# Side-chain chemistry at a nanobody interface with a viral minor tail protein

A surface on which hydrophobic side chains lie among polar and charged ones poses a double problem: a binder must cover the former without stranding the latter away from water. Here a nanobody faces that problem on the minor tail protein of an unclassified Rogerhendrixvirus. All structures and effects on binding described below come from computation, not experiment.

Target sequence: MNGAAPAAYQKLPVVVHAVQWQGDNLEVVQQFVGIMTNMDGDASTVRFEPPGAVDDEGEVIWDDGLAHLWVEANLAWLPIELGEWILKDRLGFYPCKDEMFQTTYREADL

Starting nanobody: QVQLQESGGGLVQAGGSLRLSCAASGSISSINLVGWYRQAPGKQREFVAISLADITNYAGSVKGRFTISRDNAKNTVYLQMNSLEPEDTAVYYCNVIIKNTIYWGQGTQVTVSA

The predicted pose of the binder on its target:
């Protein structure tokens, strides 16, 4: 292949794994995102906190009433709304609003 | 509904090995998260190993000694446990997550004697 000149290319299909935050499926979400990092390191590296999560002193960590996901690409905790999806690709975990998920993804059969 | 049945537990002397199996009544594939957990008396259930697609990960206390594997054609997940220690004594559970639902097995007892 000669990459020196403009040409048309088509991106290879990408399969991601995802789970929807439903409010009552904390264990599923935590197994999906938090177990892989927490089990290799310090318990303080939890990547998903439910609404009302408290720190070691018993104080609520976020007062917005939302769950939060650690997103490595952003180096930040992002709020996760009820119904939002958590996606996994080769780079890590990231959120996706339900409307965008429904219009962008379909169930894969692998 | 998927049902999971663990087997392969038992009594073994320290330094020995066991292979646990977890047979699923439905199809599992590389896109389904599968895992092994354990619960010792008086303690909370703790993570042991997981597999999702080409990713495997282990609790620090078992890394290098335990190996998770799966045979998707047989809908079976395995845990090879080598160099067993008395601290590994627990009931071992497998799970699988399918379509936002977690399915747990009934558990199999592993007892490691000094």
């Amino acid at each position: 292949m000669n990459g020196a000149a403009p040409a048309a290319y088509q991106k290879l299909p990408v399969v991601v794994h995802a789970v929807q935050w439903q409010g009552d499926n904390l264990e599923v979400v935590q197994q999906f995102v938090g177990i892989m990092t927490n089990m290799d390191g310090d318990a303080s590296t939890v990547r998903f906190e439910p609404p009302g999560a408290v720190d070691d002193e018993g104080e609520v960590i976020w007062d917005d009433g939302l769950a939060h996901l650690w997103v490595e690409a952003n180096l930040a905790w992002l709020p996760i709304e009820l119904g939002e999806w958590i996606l996994k690709d080769r780079l890590g975990f990231y959120p996706c609003k339900d409307e965008m998920f429904q219009t962008t993804y379909r169930e894969a059969d692998l | 509904q998927v049902q999971l049945q663990e087997s392969g537990g038992g009594l073994v002397q320290a330094g020995g090995s066991l292979r646990l199996s977890c047979a699923a009544s439905g199809s599992i594939s590389s896109i389904n998260l599968v895992g092994w957990y354990r619960q010792a008396p008086g303690k909370q259930r703790e993570f042991v190993a997981i597999s999702l697609a080409d990713i495997t990960n282990y609790a620090g206390s078992v890394k290098g000694r335990f190996t998770i594997s799966r045979d998707n054609a047989k809908n079976t997940v395995y845990l090879q446990m080598n160099s067993l220690e008395p601290e590994d004594t627990a009931v071992y559970y497998c799970n699988v997550i399918i379509k936002n639902t977690i399915y747990w097995g009934q558990g199999t007892q592993v007892t490691v004697s000094a």

Numbering runs sequentially along each chain, without an antibody scheme. Mutations are always in the binder, and each variant is compared with its parent, the best design so far. The starting nanobody has no reliably modelled position on the target.

## CDR2 and its neighbouring loops

Proline in place of Ile50, in CDR2, is predicted to make the binder stick less tightly. Neither version docks convincingly, so contacts offer no explanation, although proline may strain the local backbone.

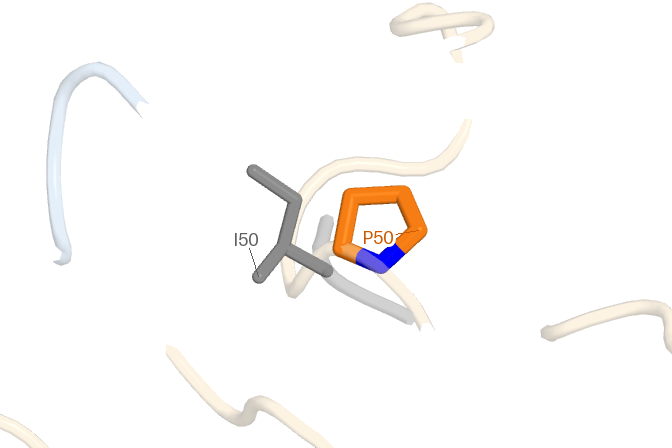
Proline in place of Ile50, with no target residue near enough to draw; close-ups show old side chains gray, new ones orange and target residues blue. In every panel, a dashed line is a polar contact in that particular model; the text follows the consensus of the predictions, so the two can differ.

Predicted affinity with arginines in place of Leu52 and of Ile102, in CDR3, turns out lower. Both mutations trade hydrocarbon for charge, but with the binder still unplaced, neither can be assigned the loss.

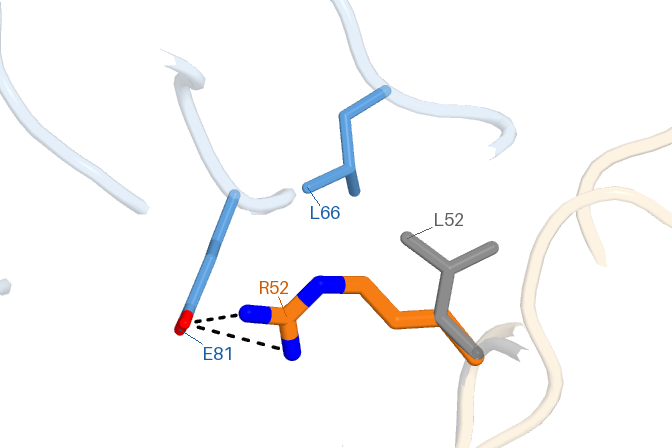
Arginine in place of Leu52, with target Leu66 and Glu81.

Introduced into the binder, aspartate in place of Ala53 improves the computed affinity. A defined pose emerges, in which the carboxylate hydrogen-bonds to target His17, something a methyl group cannot do. This variant becomes the parent.

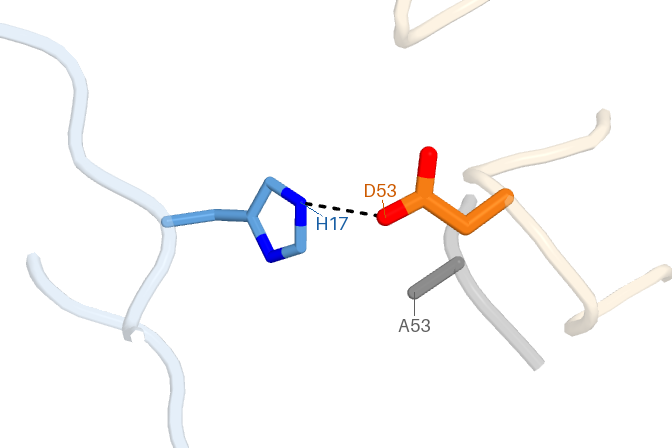
Aspartate in place of Ala53, with target His17.

Asparagine in place of Ile31, in CDR1, leaves the modelled binding about as tight as before. The isoleucine has no steady partner, whereas the amide hydrogen-bonds to target His17. Binder Asp53 loses its own bond to that histidine, however, so the gain may simply be offset. The parent is retained.

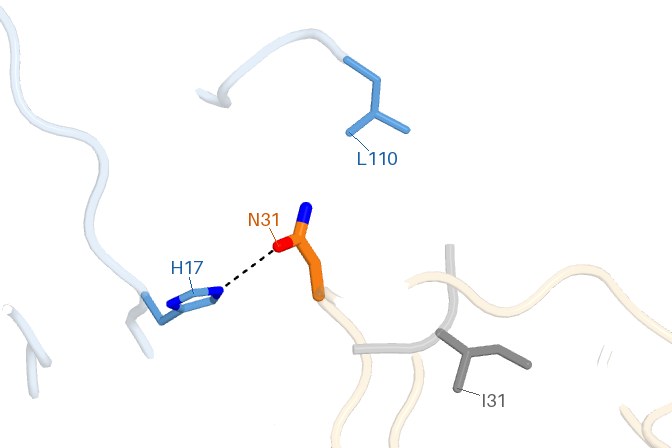
Asparagine in place of Ile31, with target His17 and Leu110.

## CDR3 and the target helix

Predicted affinity with serine in place of Ile97 is far lower. The isoleucine rests against Val28 and Gln31 of the target helix. A small polar side chain probably cannot cover that surface, and the pose becomes uncertain.

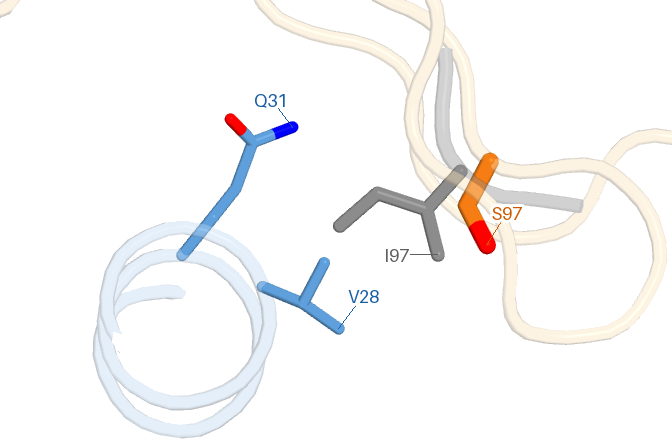
Serine in place of Ile97, overlaid on the parent's pose with target Val28 and Gln31.

Alanine in place of Asp53, together with valine in place of Ile97, severely compromises the computed affinity. The pair removes the bond to target His17 and shortens the side chain facing target Val28. Since Ala53 already goes with uncertain docking in the starting design, valine's share of the loss is unknown.

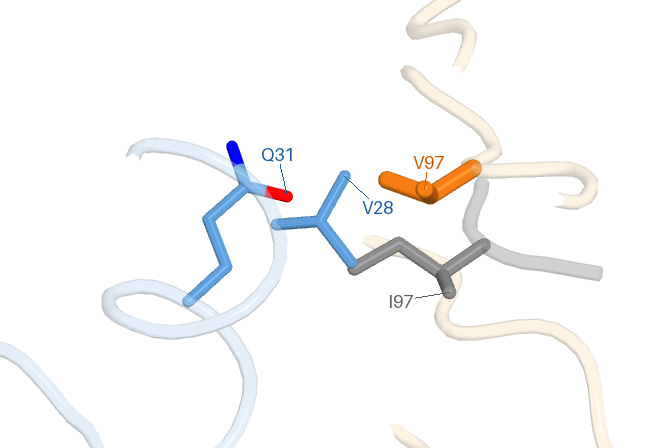
Valine in place of Ile97, with target Val28 and Gln31.

Put simply, histidine in place of Asn95 is expected to make the binder stick far less tightly. The asparagine hydrogen-bonds to target Gln31, and without it no dependable pose remains. Histidine can also form hydrogen bonds, but its ring may be too bulky here.

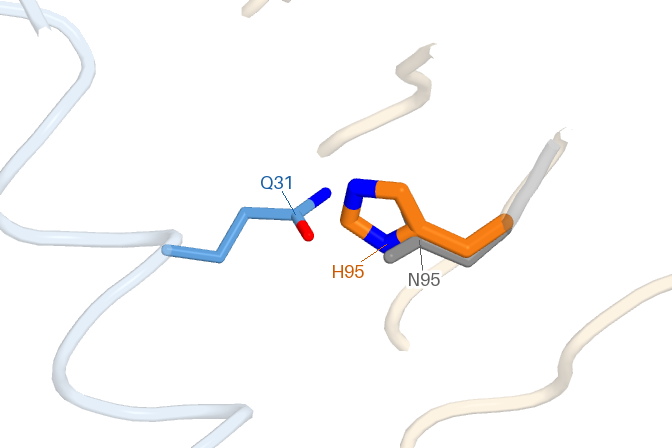
Histidine in place of Asn95, overlaid on the parent's pose with target Gln31.

## Leucines facing target Ile35

Modelled affinity with phenylalanine in place of Leu52 and glutamate in place of Asp53 turns out much lower. In the parent, the leucine touches target His17 and Ile35 while the aspartate bonds to the histidine. The variant fails to dock clearly, and although both mutations preserve chemical character, either larger side chain could spoil the fit.

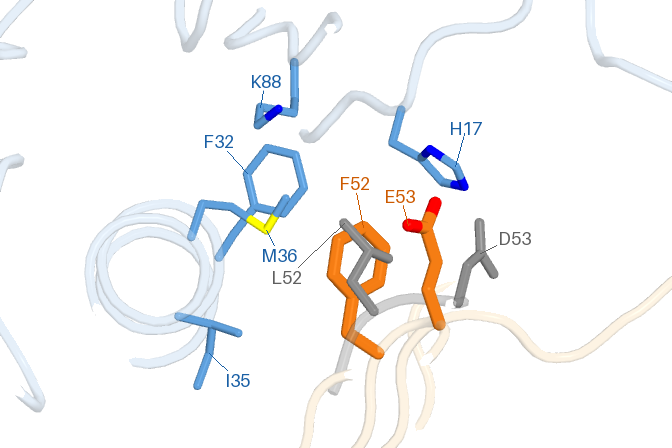
Phenylalanine and glutamate in place of Leu52 and Asp53, with target His17, Phe32, Ile35, Met36 and Lys88.

Aspartate in place of Leu52, with histidine in place of Lys99, greatly reduces the predicted affinity. The first puts charge where leucine meets target Ile35, and the second removes the lysine that forms a salt bridge with target Glu107. Either could account for the loss of a settled pose.

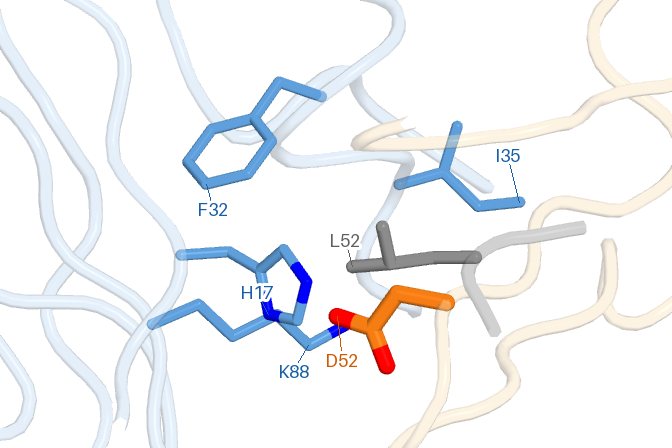
Aspartate in place of Leu52, with target His17, Phe32, Ile35 and Lys88.

Glutamine in place of Leu33 and glycine in place of Ile102 are computed to make the binder stick much less tightly. The leucine covers target Gln31, Phe32 and Ile35, and the isoleucine covers target Glu27 and Val28. Docking becomes unreliable, plausibly through lost hydrophobic contact, though the two effects cannot be separated.

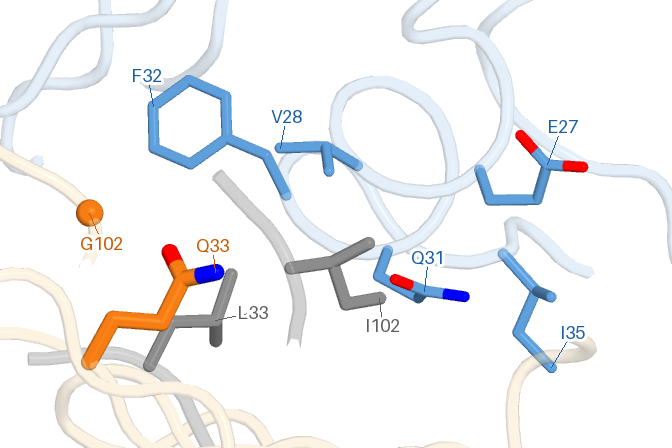
Glutamine and glycine in place of Leu33 and Ile102, with target Glu27, Val28, Gln31, Phe32 and Ile35.

## Around target Gln31 and Lys88

Predicted affinity with threonine in place of Ile50 and aspartate in place of Ile55 turns out higher. Ile50 touches target Gln31, Gly34, Ile35 and Ala43, of which threonine keeps only Gln31. Position 55 exchanges contact with target Ile35 for a salt bridge to target Lys88, a plausible source of the gain. The pose also shifts, bringing binder Phe47 against target Ile35 and binder Leu52 against target Phe32. Both mutations pass into the new parent.

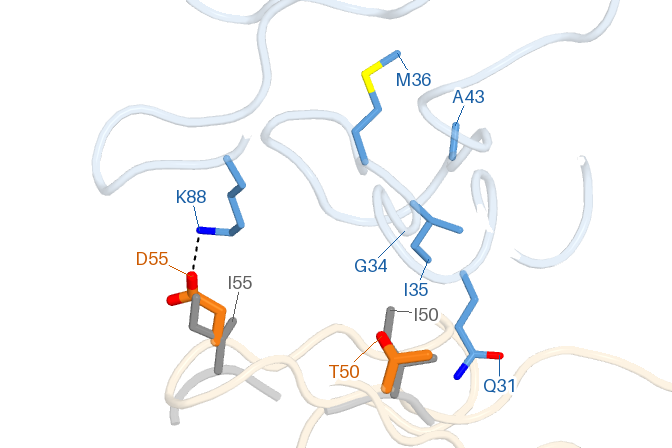
Threonine and aspartate in place of Ile50 and Ile55, with target Gln31, Gly34, Ile35, Met36, Ala43 and Lys88.

Introduced together, valine in place of Leu33 and phenylalanine in place of Asn95 compromise the modelled affinity. The binder shifts, and valine keeps contact with target Phe32 but loses Gln31. Phenylalanine touches that glutamine without being able to replace asparagine's hydrogen bond. Either loss may contribute.

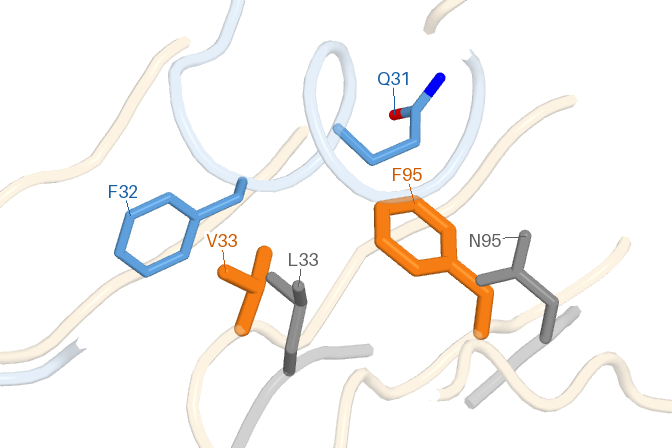
Valine and phenylalanine in place of Leu33 and Asn95, with target Gln31 and Phe32.

Histidine in place of Val34, with glutamine in place of Asp55, leaves the predicted grip essentially unaltered. Position 34 goes from grazing target Gln31 to bonding with it through the binder's backbone, while the salt bridge to target Lys88 becomes a neutral hydrogen bond. These changes may balance, and the parent stays.

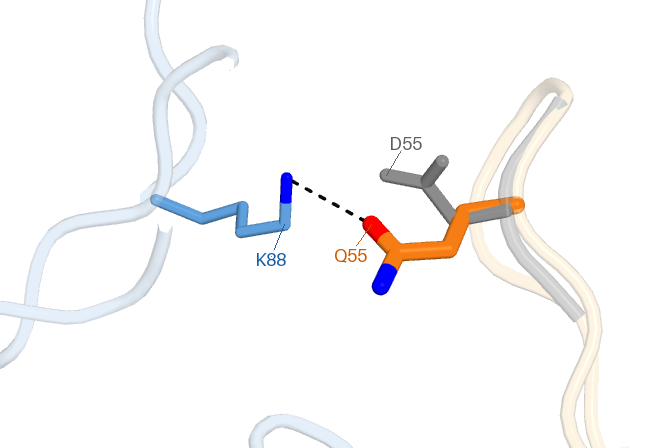
Glutamine in place of Asp55, with target Lys88.

Computed affinity with isoleucine in place of Thr50 is about unchanged. In a shifted pose, isoleucine regains target Gly34 and Ile35, while binder Phe47 loses its contact with the latter. Because this reversal costs nothing evident, the earlier paired gain probably comes from Asp55. The parent keeps threonine.

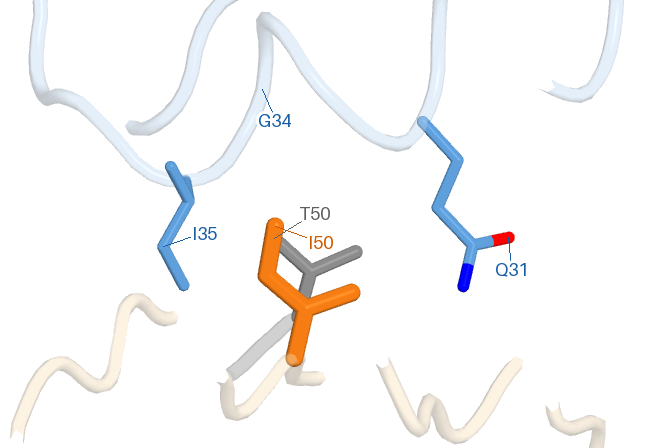
Isoleucine in place of Thr50, with target Gln31, Gly34 and Ile35.

Methionine in place of Ile97 lowers the expected affinity. It retains target Val28 and Gln31 and also reaches Phe32, so the contacts do not explain the result. A flexible chain may cost more to immobilise than a compact, branched one.

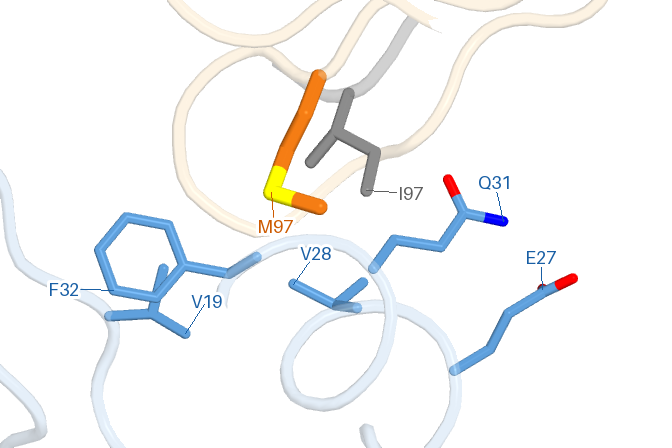
Methionine in place of Ile97, with target Val19, Glu27, Val28, Gln31 and Phe32.

## The CDR3 tip and the flank of CDR2

Phenylalanine in place of Asn100 and leucine in place of Ile102 are predicted to loosen binding greatly. The asparagine hydrogen-bonds to target Gln22 and Asn25, which a phenyl ring cannot do, and leucine alters the shape facing target Glu27 and Val28. No clear pose survives. The first mutation is chemically more drastic, but neither is tested alone.

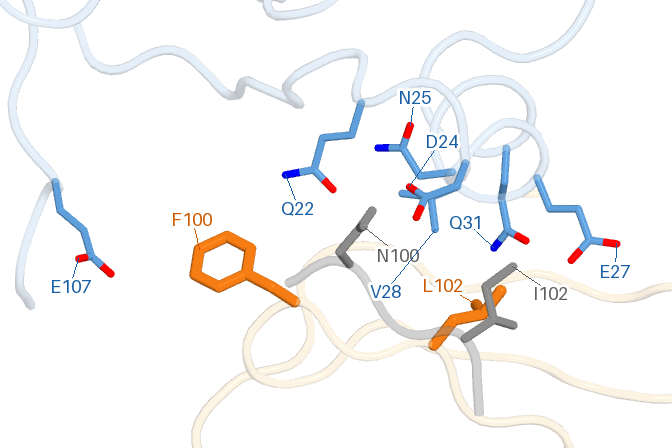
Phenylalanine and leucine in place of Asn100 and Ile102, overlaid on the parent's pose with target Gln22, Asp24, Asn25, Glu27, Val28, Gln31 and Glu107.

Modelled affinity with alanine in place of Asp53 turns out lower. The hydrogen bond to target His17 gives way to a glancing contact, which supports a role for the aspartate. This time the binder remains docked, perhaps helped by Asp55.

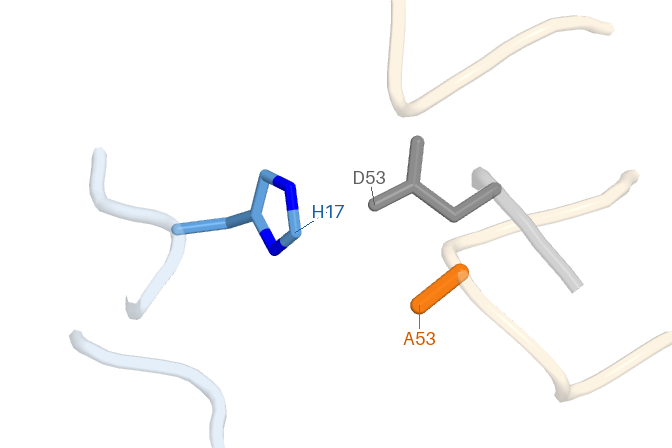
Alanine in place of Asp53, with target His17.

Introduced into CDR2, glycine in place of Asn57 greatly improves the predicted affinity. Asparagine hydrogen-bonds to the backbone of target Ile35, whereas glycine only brushes target Gly34, Ile35, Met36 and Ala43. Removing the side chain may let the surfaces settle closer. As the pose shifts, binder Leu33 reaches target Ile35, the backbone of binder Val34 bonds to target Gln31, and binder Phe47 moves from target Ile35 to Ala43. Binder Asp53 loses its hydrogen bond to target His17 but still touches it. This variant is carried forward.

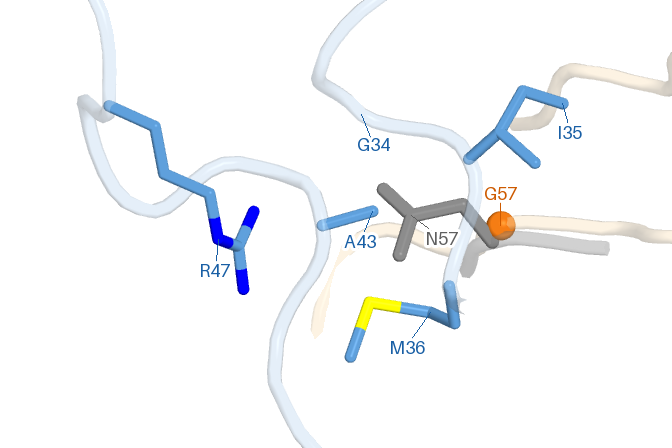
Glycine in place of Asn57, with target Gly34, Ile35, Met36, Ala43 and Arg47.

## What the target asks of a binder

The best design carries Thr50, Asp53, Asp55 and Gly57, all in CDR2. Its predicted binding is far stronger than that of the starting nanobody, although confidence in the modelled interface is only moderate.

Final nanobody: QVQLQESGGGLVQAGGSLRLSCAASGSISSINLVGWYRQAPGKQREFVATSLDDDTGYAGSVKGRFTISRDNAKNTVYLQMNSLEPEDTAVYYCNVIIKNTIYWGQGTQVTVSA

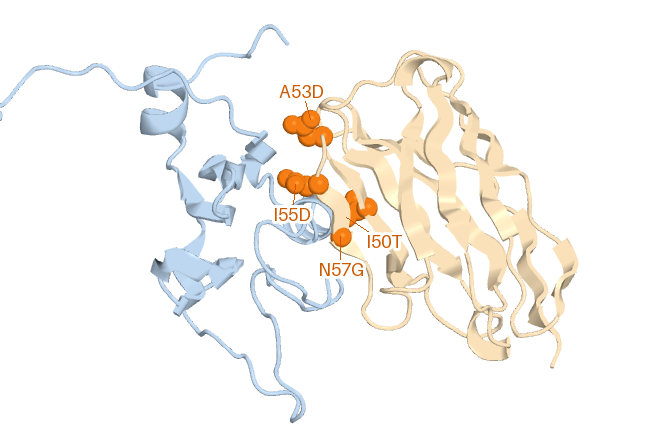
The final complex, with the target pale blue, the binder pale orange and side chains that differ from the start as orange spheres.

The predictions favor a binder organised around target Gln31, which hydrogen-bonds with binder Tyr37, Thr50, Asn95 and the backbone of Val34. Position 95 appears to need a small amide, while position 50 accepts threonine or isoleucine. Around this polar centre, the models favor branched hydrophobic side chains: binder Leu33 and Leu52 against target Phe32 and Ile35, and binder Ile97 and Ile102 against target Val28. Of these, only Ile97 is tested in isolation.

At the margins, they favor aspartate at binder position 53 beside target His17, and a partner for target Lys88 at position 55, either aspartate or possibly glutamine. Glycine is preferred to asparagine at position 57, in a pose where binder Thr56 and Tyr58 form backbone-to-backbone bonds with target Met36 and Ala43. Binder Arg45 adds a salt bridge to target Glu27, though it is never varied.

The predictions argue against proline at binder position 50, alanine at 53, histidine at 95, and serine or methionine at 97. Paired mutations also counsel caution over charge or bulk at 52, loss of hydrophobic cover at 33 and 102, and an aromatic ring at 95 or 100.